The starting design was a 90-residue helical minibinder set against a transposase zinc-ribbon domain-containing protein from Cyanophyceae.

Target: MFKTHEECLVYLEKIRWNGTPICPYCGSDKATMYKNEHRYRCNSCFTSYSVTVGTIFHQTHVDLRKWFQAILLLCKLNRDISVRKLAQEIHVNRATASLMVSRIRNTSPEQTEILMKIIEISEE

Starting design: SLEELEDHDEEDLEDLKKELEKFRDKEELDEYDQETFLEWLQIFGLITKKEREKFKKRFAKASPKEVKEMFEEIIDEMTEKINKRIEELR

Structure prediction before any mutation:
Amino acid sequence: MFKTHEECLVYLEKIRWNGTPICPYCGSDKATMYKNEHRYRCNSCFTSYSVTVGTIFHQTHVDLRKWFQAILLLCKLNRDISVRKLAQEIHVNRATASLMVSRIRNTSPEQTEILMKIIEISEE
Amino acid sequence: SLEELEDHDEEDLEDLKKELEKFRDKEELDEYDQETFLEWLQIFGLITKKEREKFKKRFAKASPKEVKEMFEEIIDEMTEKINKRIEELR
Repeated sequence: MFKTHEECLVYLEKIRWNGTPICPYCGSDKATMYKNEHRYRCNSCFTSYSVTVGTIFHQTHVDLRKWFQAILLLCKLNRDISVRKLAQEIHVNRATASLMVSRIRNTSPEQTEILMKIIEISEE
Repeated sequence: SLEELEDHDEEDLEDLKKELEKFRDKEELDEYDQETFLEWLQIFGLITKKEREKFKKRFAKASPKEVKEMFEEIIDEMTEKINKRIEELR
């Protein structure tokens, strides 16, 4: 399992971008990384972004380790887990857990691939 | 739905208010911020799926400044509804 939020970010960058960030707003593969932040500035449209933009992880301010745990619980280990029980297990408030459940259960085809890879790394 | 709002206790409703308030501090509210905001409102039953689609269309036609003003107004309205529900639980 990953030990820090940053390790989860690095993993997401690997599986989503495989070394070349792609701007979620314009599709450009040309970007400049902000020093020590895992954030990028698109060199074509000049918008700042991170690997979480355009994914189920966007704008929750939830540690990605908790997201990975939620995915494992909802998709594999306890598919019938309630929102209240999930909130307790991963130590988030119930409002946040509700949003996480909704996003995980309504995953687009593009996001499903990310979920499957997260589940796979947990099996290794 | 009204059932979804009624299934939330005072702590959940206070947490929702805090999440909505975070959007007031955002300098820019892009399309992903807009979707997350509406998602919060729909999950808690404050707006219907049909109303969510109407908000999406309004945001798409609005300038960034107008979107920010719309967020302020919607947050004020939803906070009032949430506070009324909290008082009913007490």

Binder helix 3 lay along the target's helical stretch from A95 to R103 and reached the loops bearing Y25, H58 and Q59, while aspartates in and just before helix 2 met target N93 and R94. All structures and binding effects here are model predictions, and experiments might show something different.

The first mutant combined D9W and D33Q. Binder D9 had formed a salt bridge with target R94, and D33 a hydrogen bond with target H58. Predicted affinity decreased, and the starting sequence remained the working design. The mutant could not be placed reliably, and losing either polar link might have been responsible.

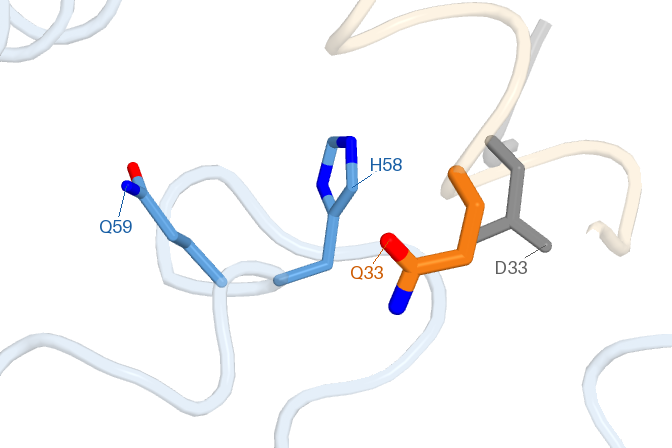
D33Q near target H58 and Q59, with the old side chain gray, the new one orange and target residues blue. The close-ups each come from a single predicted structure, whose polar contacts are dashed; the text counts only contacts that most of the models share.

H8N changed a loop residue that grazed target S98, and D15Q a helix 2 residue resting on target N93. Predicted binding was essentially unchanged, and neither was kept. N8 brushed target R94 and Q15 still lay against N93, suggesting that this contact did not require a charge.

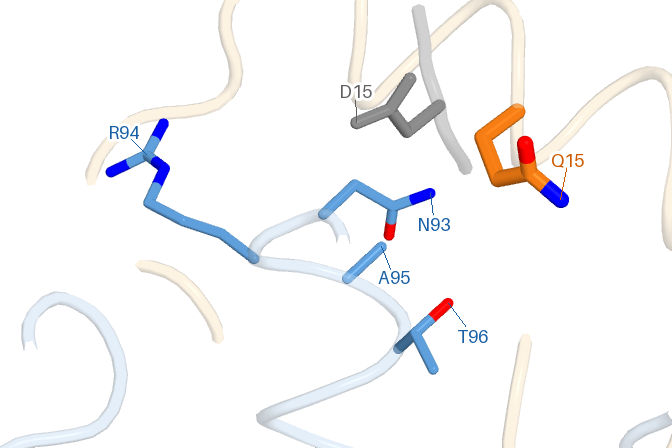
D15Q beside target N93, R94, A95 and T96.

E39W replaced a helix 3 glutamate that lay against target L99 and paired with R103. The calculation strongly disfavored it and gave no dependable pose. Tryptophan cannot form the salt bridge, and its bulk may also have fitted poorly.

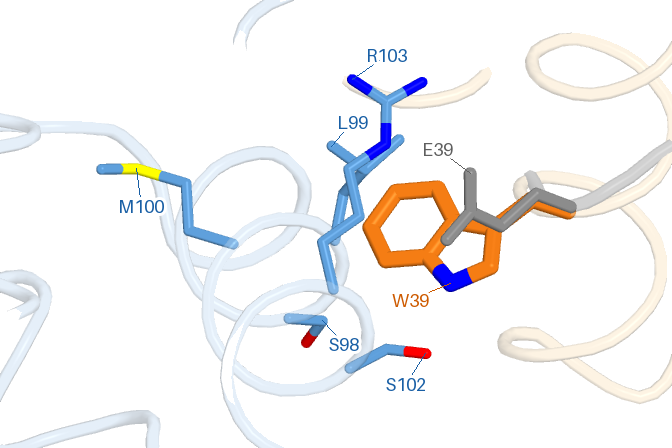
E39W laid onto the earlier pose, near target L99, S102 and R103.

Next came D12A with K26E. Binder D12 had leaned on target R94 and formed a salt bridge with it, while loop residue K26 had touched and hydrogen-bonded to target Q59. Predicted affinity increased greatly, making this the working design. A12 still met R94, whereas E26 had no lasting partner. Binder E11 now touched R94, and D15 and W40 gained hydrogen bonds to the target backbone at R94 and A95, respectively, although W40 left T96. The small alanine may have let helix 2 settle closer, but neither change was tested alone.

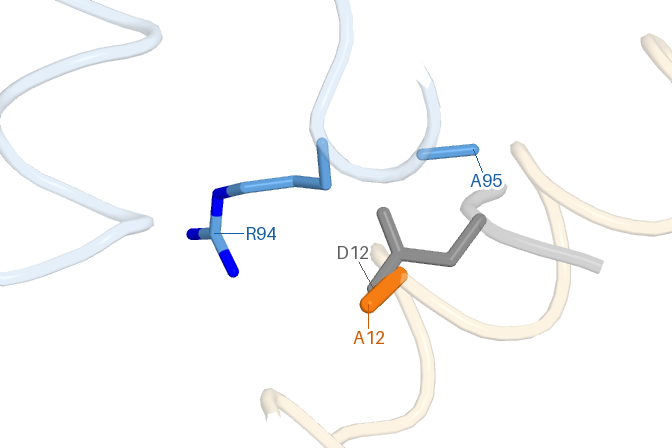
D12A beside target R94 and A95.

D15E was paired with I43T. Besides its backbone hydrogen bond, D15 had rested against target N93 and R94; I43, on helix 3, had covered target S98, L99 and S102. Predicted binding was sharply reduced, with no reliable placement. A longer acid may have misaligned the hydrogen bond, or threonine may have offered too little nonpolar surface.

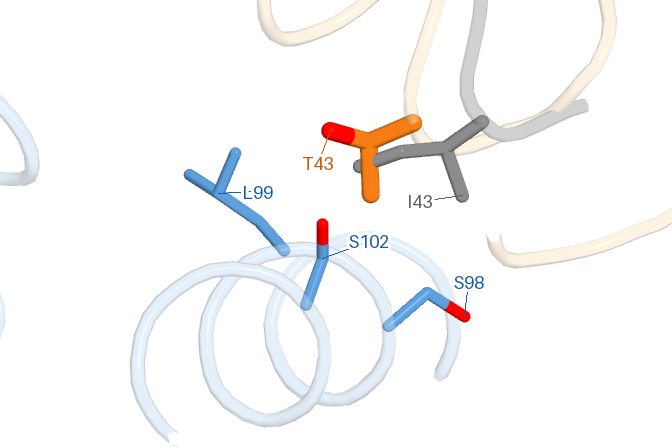
I43T laid onto the earlier pose, with target S98, L99 and S102.

A12S added a hydroxyl to the alanine against target R94. This was predicted to be highly deleterious. The binder shifted, leaving S12 only skimming R94 and A95. The spot seems to suit a small nonpolar group, and serine's weaker preference for helices may also have mattered.

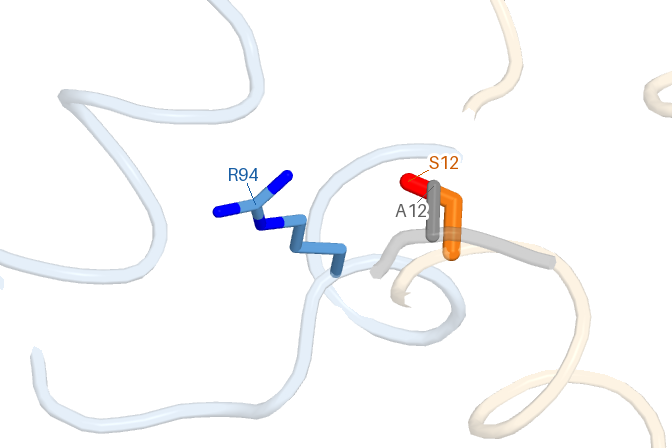
A12S next to target R94.

L5Q altered a helix 1 leucine in faint contact with target S98 and V101, while D15L replaced the aspartate bonded to the backbone of target R94. Predicted affinity decreased steeply, and the pose was uncertain. Leucine's side chain cannot make that hydrogen bond, a plausible cause, though L5Q may have contributed.

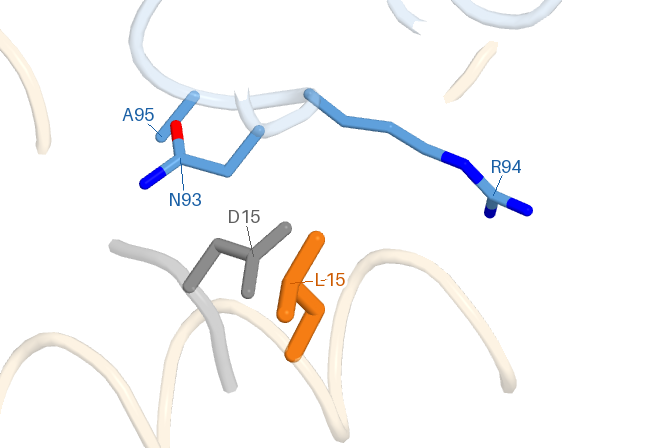
D15L beside target N93, R94 and A95.

D30E lengthened a binder loop residue that had no stable target contact in the working design. It was heavily disfavored by the calculation. E30 reached target Y25 and T47, so the contacts do not explain the loss.

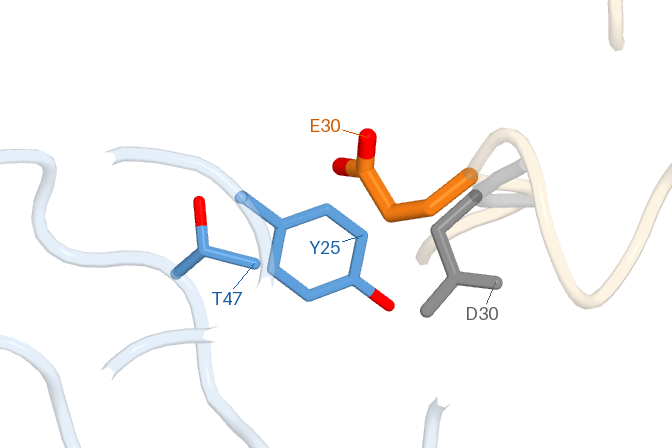
D30E near target Y25 and T47, with the old binder laid onto the new pose.

W40Y exchanged the helix 3 aromatic that sat on target A95 and L99 and hydrogen-bonded to the A95 backbone. Predicted binding was improved, and Y40 joined the working design. Tyrosine kept both packing contacts without the hydrogen bond. Its smaller ring may have fitted more comfortably against the target helix.

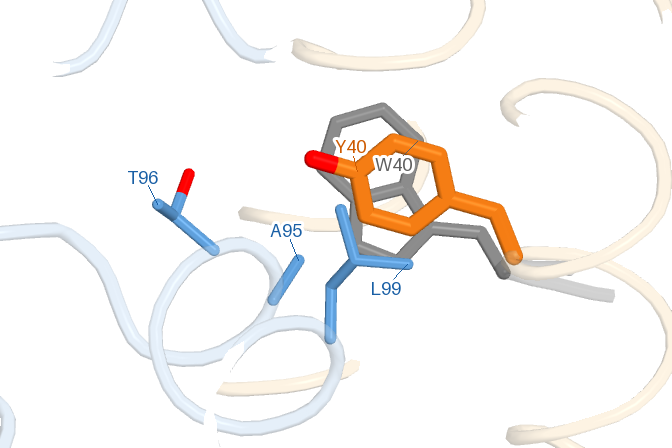
W40Y against target A95, T96 and L99.

In helix 1, D7N removed the charge from a residue touching target V83. The change was predicted to be neutral and was not retained. N7 had no consistent partner, while binder D33 gained a hydrogen bond to target Q59. Perhaps the V83 contact was worth little, or the new bond offset its loss.

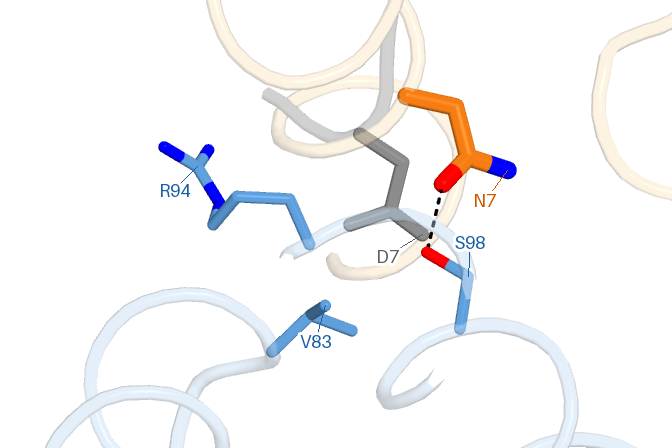
D7N with target V83, R94 and S98.

E19N and T36D both altered hydrogen-bonding residues: E19 had bonded to and rested on target N93, and T36 had bonded to target R103. A large decrease in predicted affinity followed, and no trustworthy pose emerged. Asparagine may have been too short to reach N93, or aspartate costly to enclose at the interface.

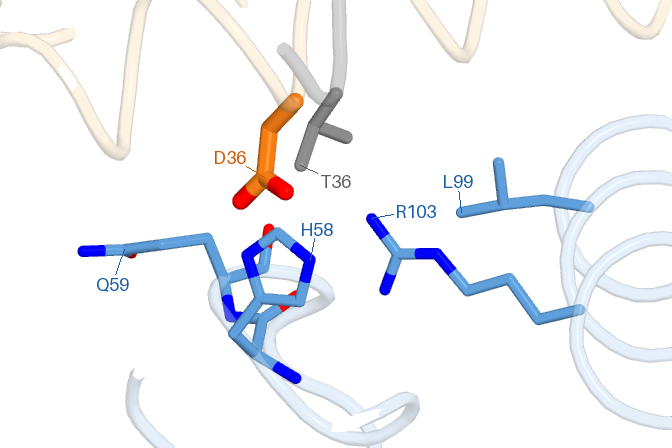
T36D laid onto the earlier pose, among target H58, Q59, L99 and R103.

Another mutant carried E3F and D30S. E3, in helix 1, had formed a salt bridge with target R105, and D30 by now lightly touched target Y25 and Q59. The pair was predicted to be beneficial and entered the working design. Neither new residue held a target contact, but binder D33 and T36 both gained hydrogen bonds to Q59. The benefit was probably indirect, perhaps through the loop adjusting the start of helix 3, and cannot be assigned to either change.

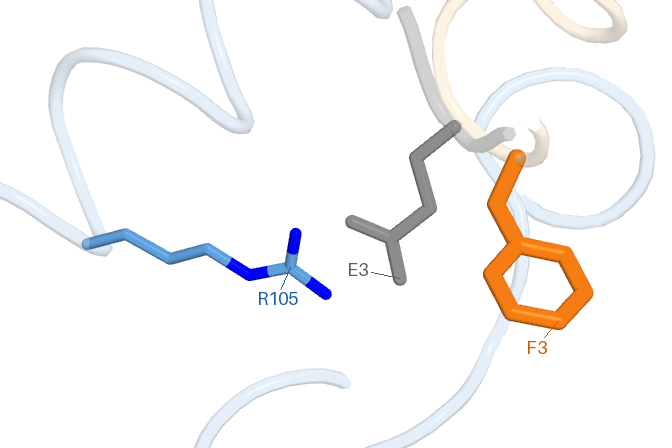
E3F near target R105.

Y40F removed the hydroxyl from the ring on target A95 and L99, and E72D shortened a helix 5 residue with no regular target partner. Predicted binding was greatly reduced, leaving the pose unresolved. The hydroxyl may have mattered, since tyrosine and tryptophan both carry a polar group. However, Y40 had shown no hydrogen bond to the target, and E72D could have weakened the binder's own helix.

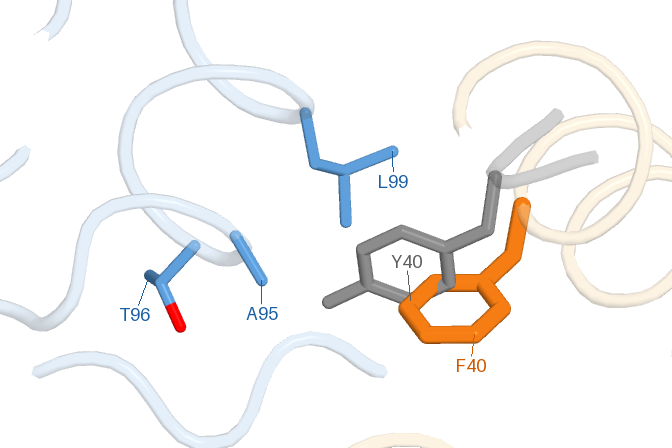
Y40F against target A95, T96 and L99.

E19N was then combined with Y32A. E19 had hydrogen-bonded to target N93, and Y32 had nestled among target Y25, V53, G54 and H58. The calculation strongly disfavored this mutant and could not settle on a placement. Alanine probably left the space between those loops unfilled, although E19N, present in two poor mutants, could share the blame.

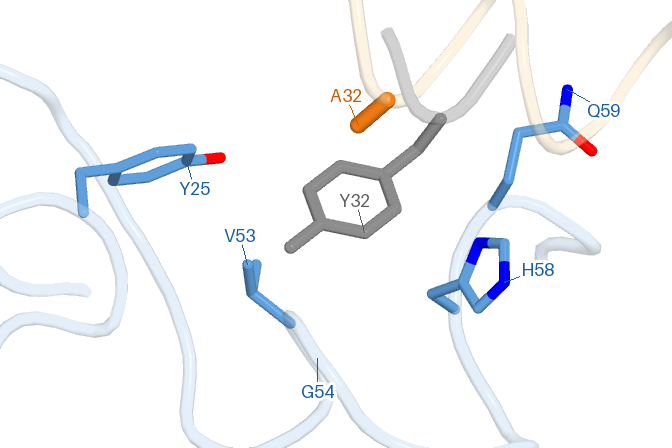
Y32A laid onto the earlier pose, among target Y25, V53, G54 and H58.

D7Y and L16M changed the aspartate on target V83 and a helix 2 leucine just reaching target A95. Together they were predicted to be very deleterious. Y7 found no lasting contact, and M16 remained marginal. Binder E19, E26 and D33 gained contacts with target T96, H61 and Q59, respectively, but E11, A12 and D15 all lost their packing against R94, which likely outweighed those gains.

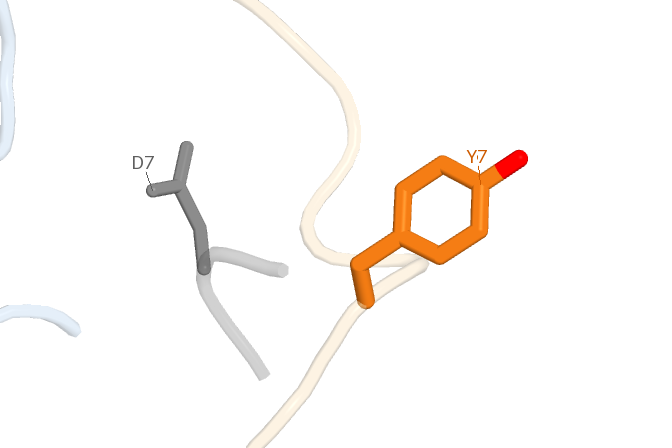
D7Y with the old binder laid onto the new pose and no target residue near enough to draw.

A12D restored the original aspartate beside target R94, while F44N replaced a helix 3 ring lying on target A95 and S98. Predicted affinity decreased markedly. D12 regained its salt bridge and N44 kept only A95. The binder moved, bringing its E26 to target Q59 and H61 but separating D7 from V83 and E11 from R94. Either crowding at position 12 or loss of the ring could have driven the shift.

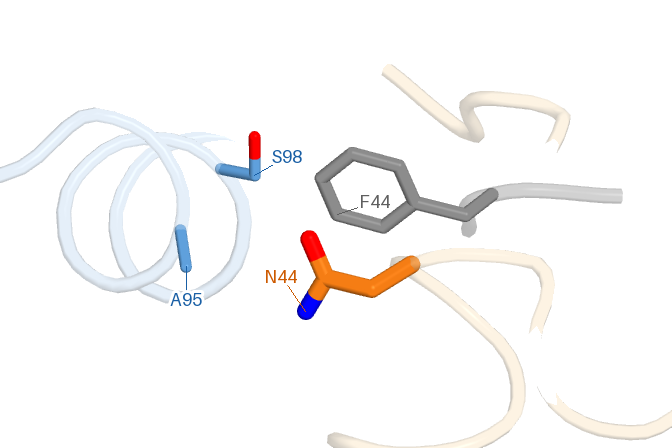
F44N beside target A95 and S98.

E39W and F44W put tryptophans in place of the glutamate on target L99 and R103 and the phenylalanine on target A95 and S98. Predicted binding was much reduced, and no credible pose was found. E39W alone had already been very damaging in the starting design, so this says little about W44.

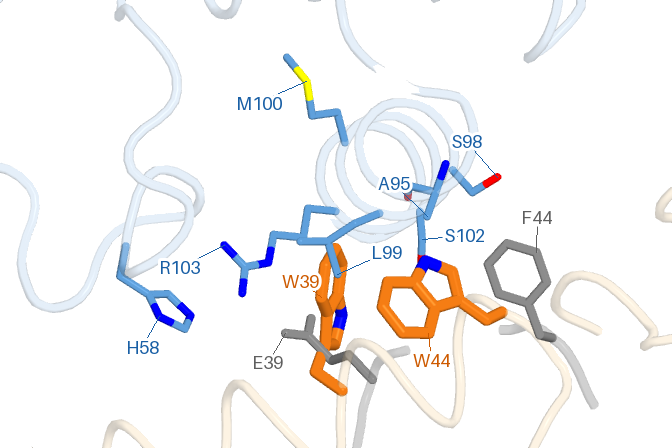
E39W and F44W laid onto the earlier pose, near target A95, S98, L99 and R103.

The best design overall carried E3F, D12A, K26E, D30S and W40Y. Its predicted binding was greatly improved over the start, and its interface was modelled with confidence.

Final design: SLFELEDHDEEALEDLKKELEKFRDEEELSEYDQETFLEYLQIFGLITKKEREKFKKRFAKASPKEVKEMFEEIIDEMTEKINKRIEELR

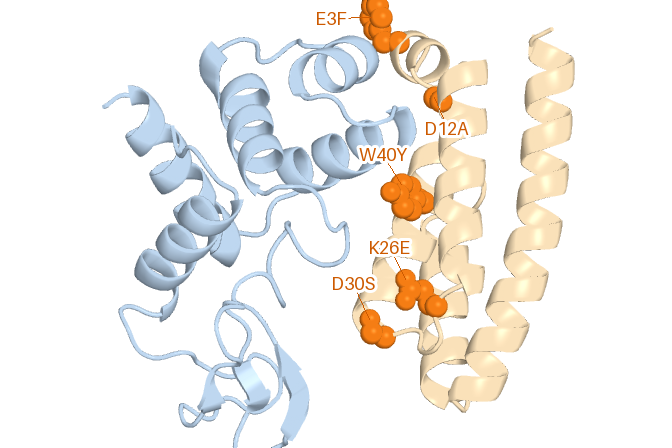
The final complex, with the target pale blue, the binder pale orange and side chains that differ from the start as orange spheres.

The predictions favored a binder whose helix 3 covered target A95, S98 and L99 with largely nonpolar side chains: tyrosine in preference to tryptophan at position 40, alongside I43 and F44. On the same helix, glutamate at 39 paired with target R103, an aromatic ring at 32 filled the space by target Y25 and H58, and polar D33 and T36 bonded to target Q59. Around target R94 and N93, the favored arrangement was alanine at binder position 12, aspartate at 15 for the backbone hydrogen bond, and acids at 9, 11 and 19.

The clearest changes to avoid were A12S, D30E and E39W, each disfavored alone. Smaller side chains at 19, 32, 43 or 44, glutamate or leucine at 15, aspartate at 36 and phenylalanine at 40 were disfavored only in pairs, so those warnings are less certain. Salt bridges at binder positions 3 and 12 appeared dispensable, and new contacts elsewhere did not rescue predicted binding when helix 2 loosened its hold on target R94.